The target is a hemerythrin-like domain-containing protein from Desulfobulbales.

Target sequence: MKLEWNDEYSTGNDEIDEQHKRWVGLFNRLDDVLLSKEQDKMKQTRSEVLKEMFDYVEYHFKFEEDYMASIGYPDAEKHWRMHKTFRNEIYKLYRDHEEGAIILNTEIMGTIRNWLIDHILKQDTKIMVYLREKE

Starting binder sequence: RAEHLSPEARAAMEEMLAYLESRREEHGEAVAEIEERFRAMMEEFLSDPDYTDQDVFDYLRFVRKQVEPAEQ

All structures and binding effects described here are predicted by computation, and none has been measured.

## Mutant 1: positions 62 and 66

The starting binder, the initial baseline, receives two mutations in helix 3: F to E at position 62 and Q to R at position 66. F62 lies against the target's E65, A76, E77 and W80, while Q66 only grazes its A69. Predicted affinity falls sharply, and the complex cannot be modelled reliably. An acid probably suits this glutamate-flanked patch poorly, although R66 may share the blame.

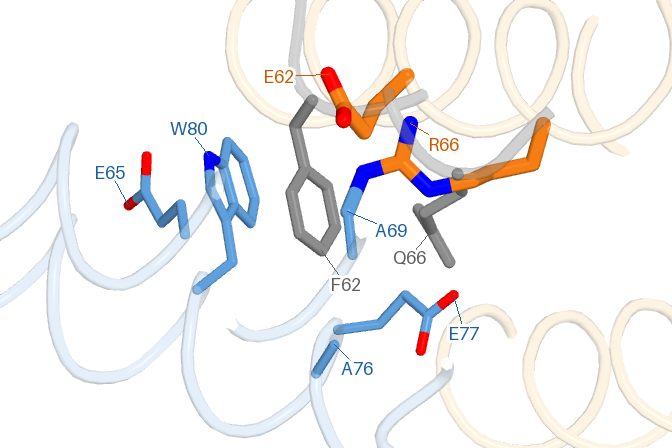
F to E at position 62 and Q to R at position 66, with old side chains gray, new ones orange, and target residues E65, A69, A76, E77 and W80 blue. Only one of the repeated predictions is pictured each time, with dashes for its possible hydrogen bonds; the text counts only contacts that most of the models share.

## Mutant 2: positions 59 and 62

The mutations are Y to M at position 59 and F to M at position 62. Both original rings contact the target's E77 and W80, and Y59 also hydrogen-bonds to E77. Predicted affinity falls, leaving the binder's placement uncertain. Methionine is hydrophobic, but presumably cannot replace a flat ring or a hydroxyl.

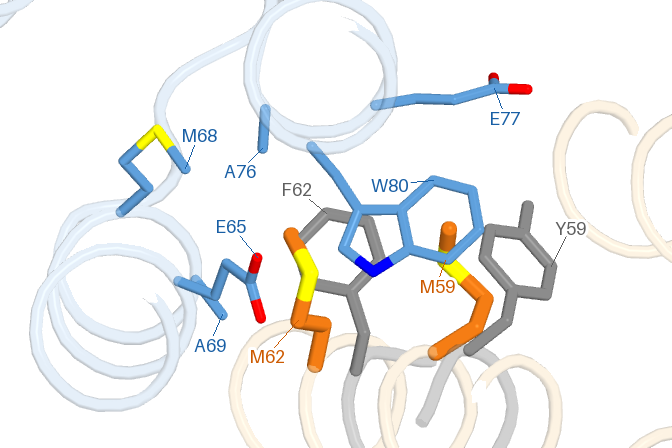
Methionine substitutions at positions 59 and 62, near target residues E65, A76, E77 and W80.

## Mutant 3: position 66

Q to W at position 66 enlarges a side chain that just brushes the target's A69. The result is a fall in predicted affinity. No dependable structure emerges, though the indole may be too bulky for this edge of the interface.

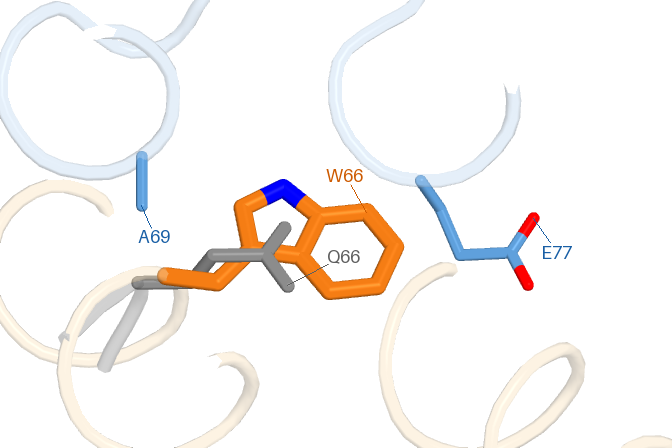
Q to W at position 66, with target residues A69 and E77.

## Mutant 4: position 61

R61 in helix 3 forms a salt bridge with the target's D66, and this mutant changes R to L at position 61. Predicted affinity falls. The binding geometry is unresolved, but leucine cannot pair with a carboxylate, which suggests that the bridge is useful.

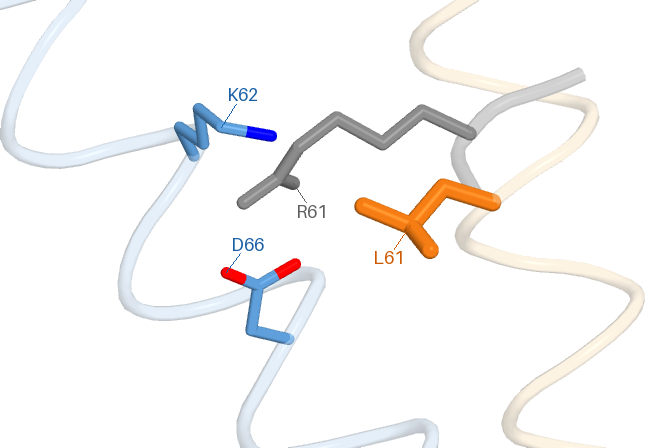
R to L at position 61, with target residues K62 and D66.

## Mutant 5: position 62

F to A at position 62 removes the ring resting on the target's E65, A76, E77 and W80. Predicted affinity falls steeply, and no trustworthy complex is obtained. Because this mutation stands alone, it points to the ring as a central anchor whose space a methyl group cannot fill.

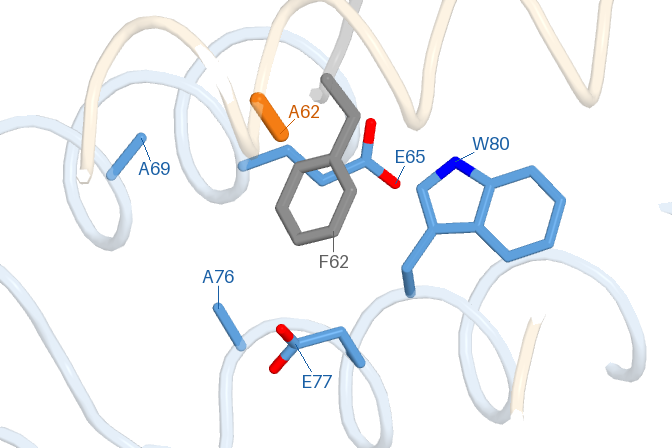
F to A at position 62, with target residues E65, A69, A76, E77 and W80.

## Mutant 6: positions 24 and 66

R to P at position 24 accompanies Q to M at position 66. R24, in helix 1, has no persistent contact with the target, and Q66 skims the target's A69. Predicted affinity falls, and the binder's position becomes unclear. Proline may disturb the helix, but its effect cannot be separated from that of methionine.

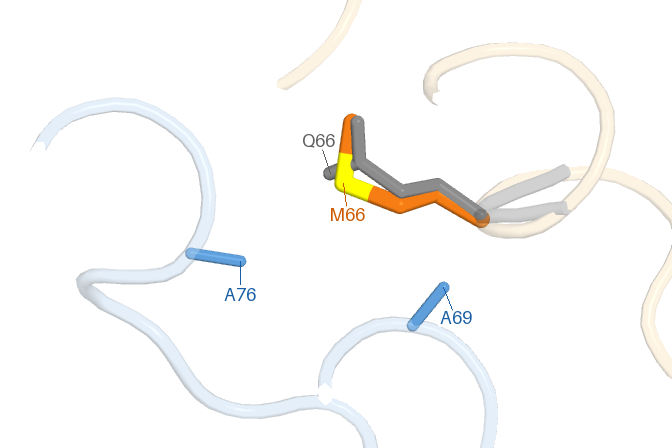
Q to M at position 66, with target residues A69 and A76.

## Mutant 7: position 65

K65 in helix 3 leans against the target's D66 without forming a salt bridge. With K to I at position 65, predicted affinity rises, and this mutant becomes the baseline. I65 retains the D66 contact and reaches the target's A69 and S70, while the binder's F62 also gains A69. The binder's D58 switches its salt bridge from the target's R87 to its K62. A branched hydrophobic side chain seems to cover this shallow surface better than flexible lysine.

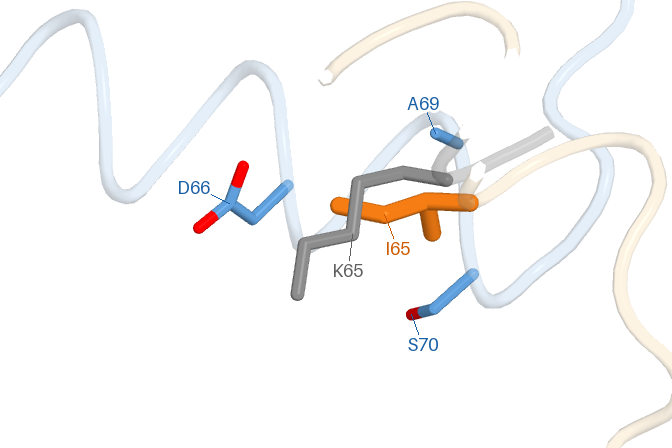
K to I at position 65, with target residues D66, A69 and S70.

## Mutant 8: positions 3 and 66

E to D at position 3 is combined with Q to M at position 66. E3 occupies a loop with no regular target contact, whereas Q66 now sits against the target's A69. Relative to the new baseline, predicted affinity falls. D3 remains off the interface and M66 still meets A69, so the contacts do not explain the loss.

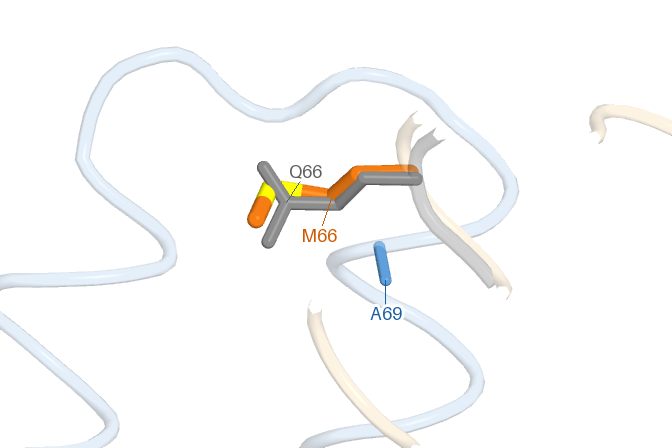
Q to M at position 66, beside target residue A69.

## Mutant 9: positions 55 and 59

Helix 3 receives D to E at position 55 and Y to F at position 59. D55 contacts the target's K84 and forms a salt bridge with it, while Y59 hydrogen-bonds to the target's E77 and touches its W80. A large fall in predicted affinity follows, with no reliable model of the complex. Phenylalanine lacks the hydroxyl for that hydrogen bond, but the longer acid could also be responsible.

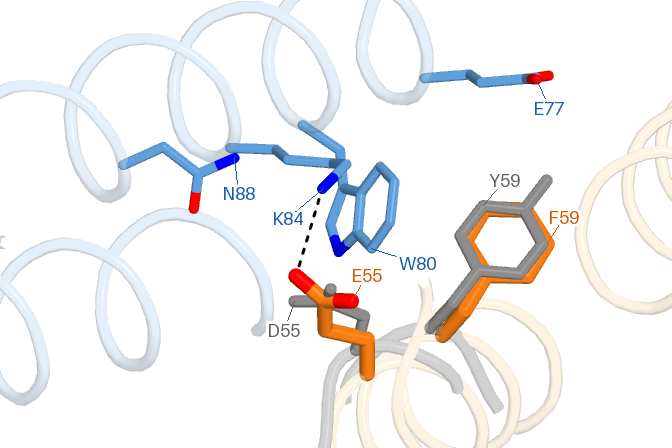
D to E at position 55 and Y to F at position 59, with target residues E77, W80, K84 and N88.

## Mutant 10: position 62

F to V at position 62 shrinks the side chain spanning the target's E65, A69, A76, E77 and W80. Predicted affinity falls. Of these partners, V62 keeps only E65. The binder's Y51 and D55 gain contact with the target's W80, and R61 with its D66, but R37 loses its packing against E77 and D58 its bridge to K62. Hydrophobicity without the ring's reach appears insufficient.

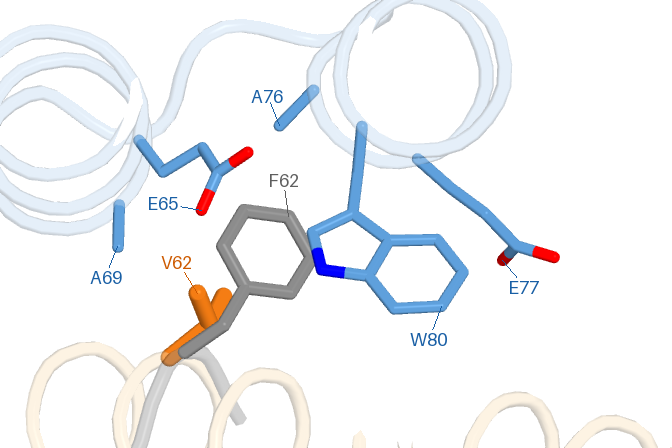
F to V at position 62, with target residues E65, A69, A76, E77 and W80.

## Mutant 11: position 66

Q to M at position 66 now appears alone, replacing the amide that touches the target's A69. Predicted affinity falls. M66 preserves that contact, so the cause is not evident, but this mutation could account for at least part of the losses in mutants 6 and 8.

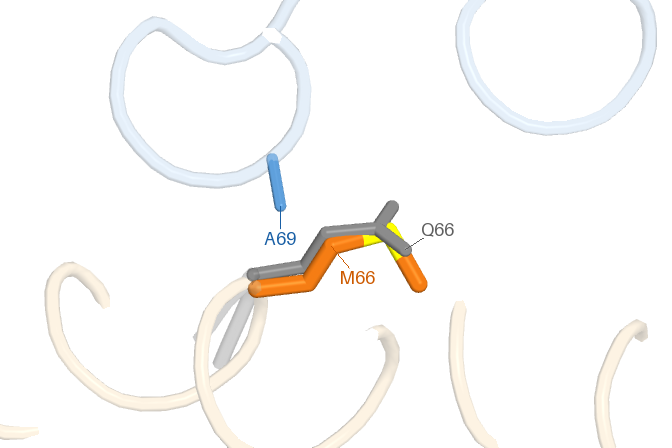
Q to M at position 66, next to target residue A69.

## Mutant 12: positions 44 and 62

This mutant pairs E to Q at position 44 with F to N at position 62. E44, in helix 2, forms a salt bridge with the target's R81, and F62 covers the patch from the target's E65 to its W80. Predicted affinity falls heavily, and the arrangement of the chains is uncertain. Losing the ring may be explanation enough, so the cost of neutralizing E44 is unknown.

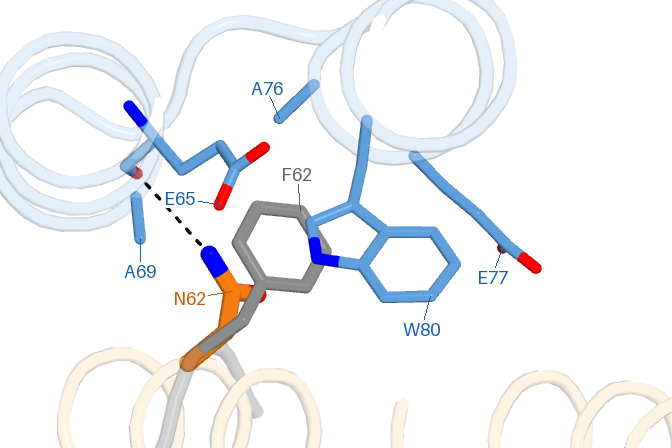
F to N at position 62, with target residues E65, A69, A76, E77 and W80.

## Mutant 13: positions 58 and 62

D to L at position 58 joins F to M at position 62. The binder's D58 bridges to the target's K62 but lies near its like-charged E58, while F62 occupies the patch beside the target's W80. Predicted affinity falls markedly, and no convincing complex results. Any relief of repulsion is probably outweighed by losing the bridge, the ring or both.

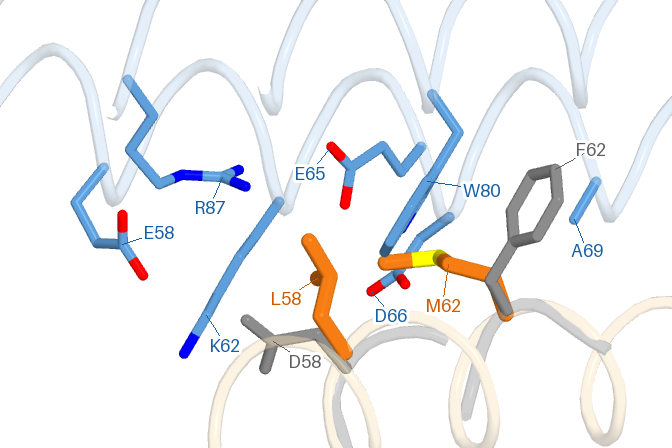
D to L at position 58 and F to M at position 62, laid onto the baseline's pose, with target residues including E58, K62, E65 and W80.

## Mutant 14: position 29

E to P at position 29 alters a loop residue that makes no lasting target contact. Predicted affinity is essentially unchanged, and the baseline stands. P29 also stays clear of the target, and the loop apparently tolerates its rigidity.

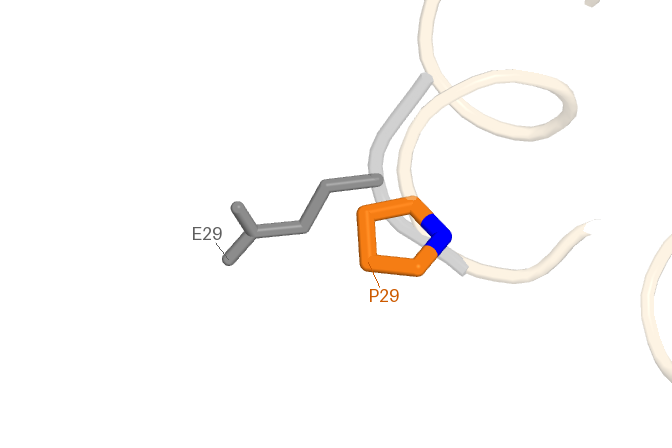
E to P at position 29, with no target residue near enough to draw.

## Mutant 15: positions 45 and 59

The mutations are F to M at position 45, in helix 2, and Y to M at position 59. Both rings lie against the target's W80, and Y59 also contacts and hydrogen-bonds to its E77. Predicted affinity falls a long way, and the binder cannot be placed with confidence. W80 may need aromatic neighbours, though neither mutation is isolated.

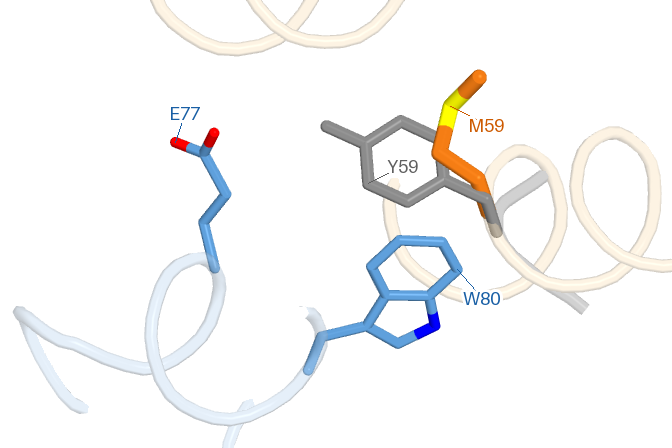
Y to M at position 59, with target residues E77 and W80.

## Mutant 16: positions 38 and 63

F to Y at position 38, in helix 2, comes with V to A at position 63, in helix 3. Neither original residue consistently touches the target. Predicted affinity rises, and both mutations enter the baseline. The new residues also stay off the interface, but the binder's P69 now meets the target's S70, while R37 loses its salt bridge to the target's E77. The helices may settle differently against each other, although the contacts give no clear explanation.

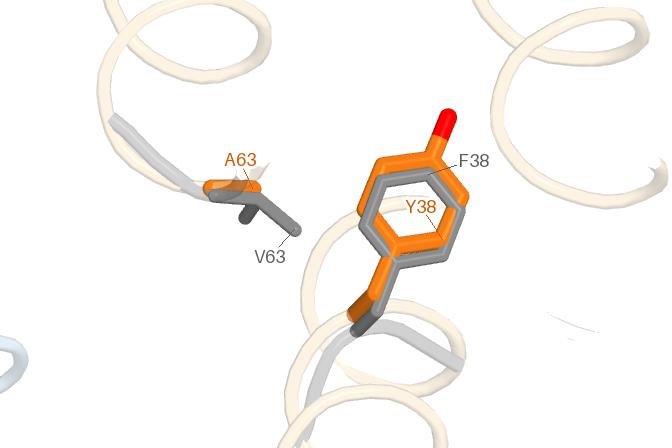
F to Y at position 38 and V to A at position 63, with no target residue within drawing range.

## Mutant 17: positions 44 and 69

E to D at position 44 shortens the acid paired with the target's R81, and P to N at position 69 replaces the helix 3 residue touching its S70. Predicted affinity rises substantially, making this mutant the baseline. Both contacts survive, and the binder's M41 gains the target's R81, Y51 gains its W80, and D50 forms a backbone hydrogen bond with its K84. The shorter acid may draw helix 2 closer, or removing proline may relax helix 3; the credit cannot be divided.

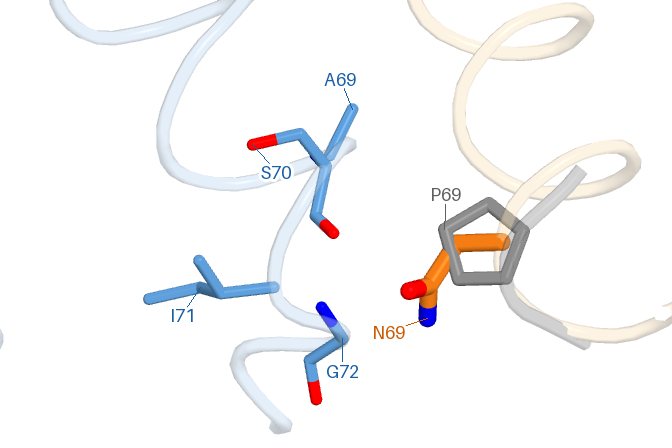
P to N at position 69, with target residues A69, S70, I71 and G72.

## Mutant 18: position 55

D to E at position 55 lengthens the acid that contacts and bridges to the target's K84. Predicted affinity holds about level, so the baseline is retained. E55 keeps K84 and adds contact and a salt bridge with the target's R87, perhaps offset by its greater flexibility. This tolerance implicates the missing Y59 hydroxyl in mutant 9, although the baselines differ.

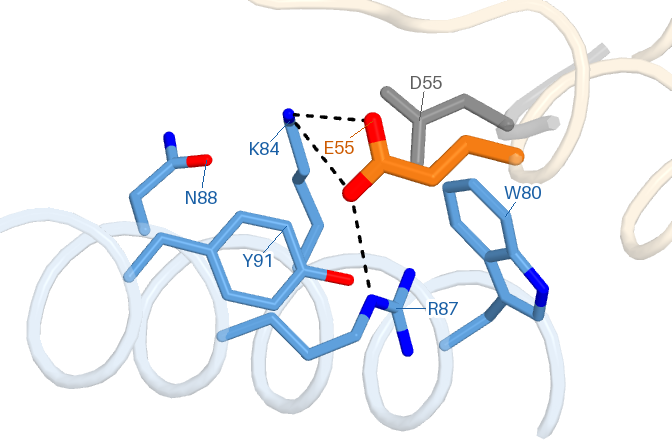
D to E at position 55, with target residues W80, K84, R87, N88 and Y91.

## The best design

Mutant 17 is the best overall, with a confidently modelled interface and predicted affinity far above that of the start. It carries Y38, D44, A63, I65 and N69.

Final binder sequence: RAEHLSPEARAAMEEMLAYLESRREEHGEAVAEIEERYRAMMEDFLSDPDYTDQDVFDYLRFARIQVENAEQ

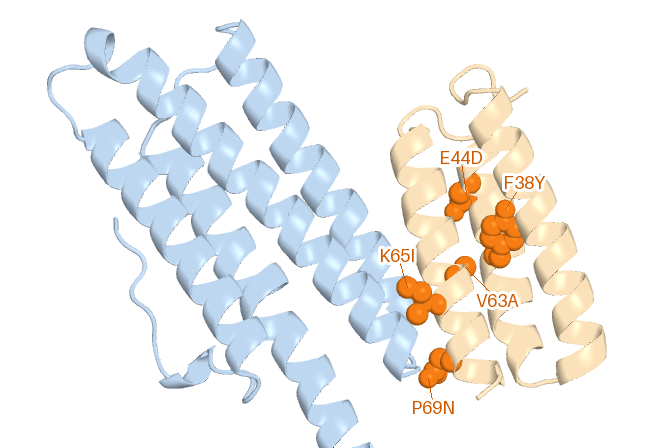
The final complex, with the target pale blue, the binder pale orange and side chains that differ from the start as orange spheres.

## What the target wants

The predictions favor an aromatic centre against the target's E77 and W80. Binder position 62 has the clearest requirement, a large ring, since every mutant replacing phenylalanine fares worse. Position 59 appears to need tyrosine with its hydrogen bond to E77, though it is never mutated alone. The binder's M41, F45 and Y51 complete the cover around W80.

Around this centre, the predictions favor complementary charges: R61 for the target's D66, and acids at binder positions 44, 55 and 58 for its R81, K84 and K62. Either acid serves at position 55. Near the target's A69 and S70, isoleucine is preferred to lysine at binder position 65, and glutamine to methionine or tryptophan at position 66. Y38 with A63, and D44 with N69, are supported only as pairs.

The changes to avoid, according to these predictions, are stripping the central rings or the Y59 hydroxyl, replacing R61 with a hydrophobic residue, and adding hydrophobic bulk at position 66.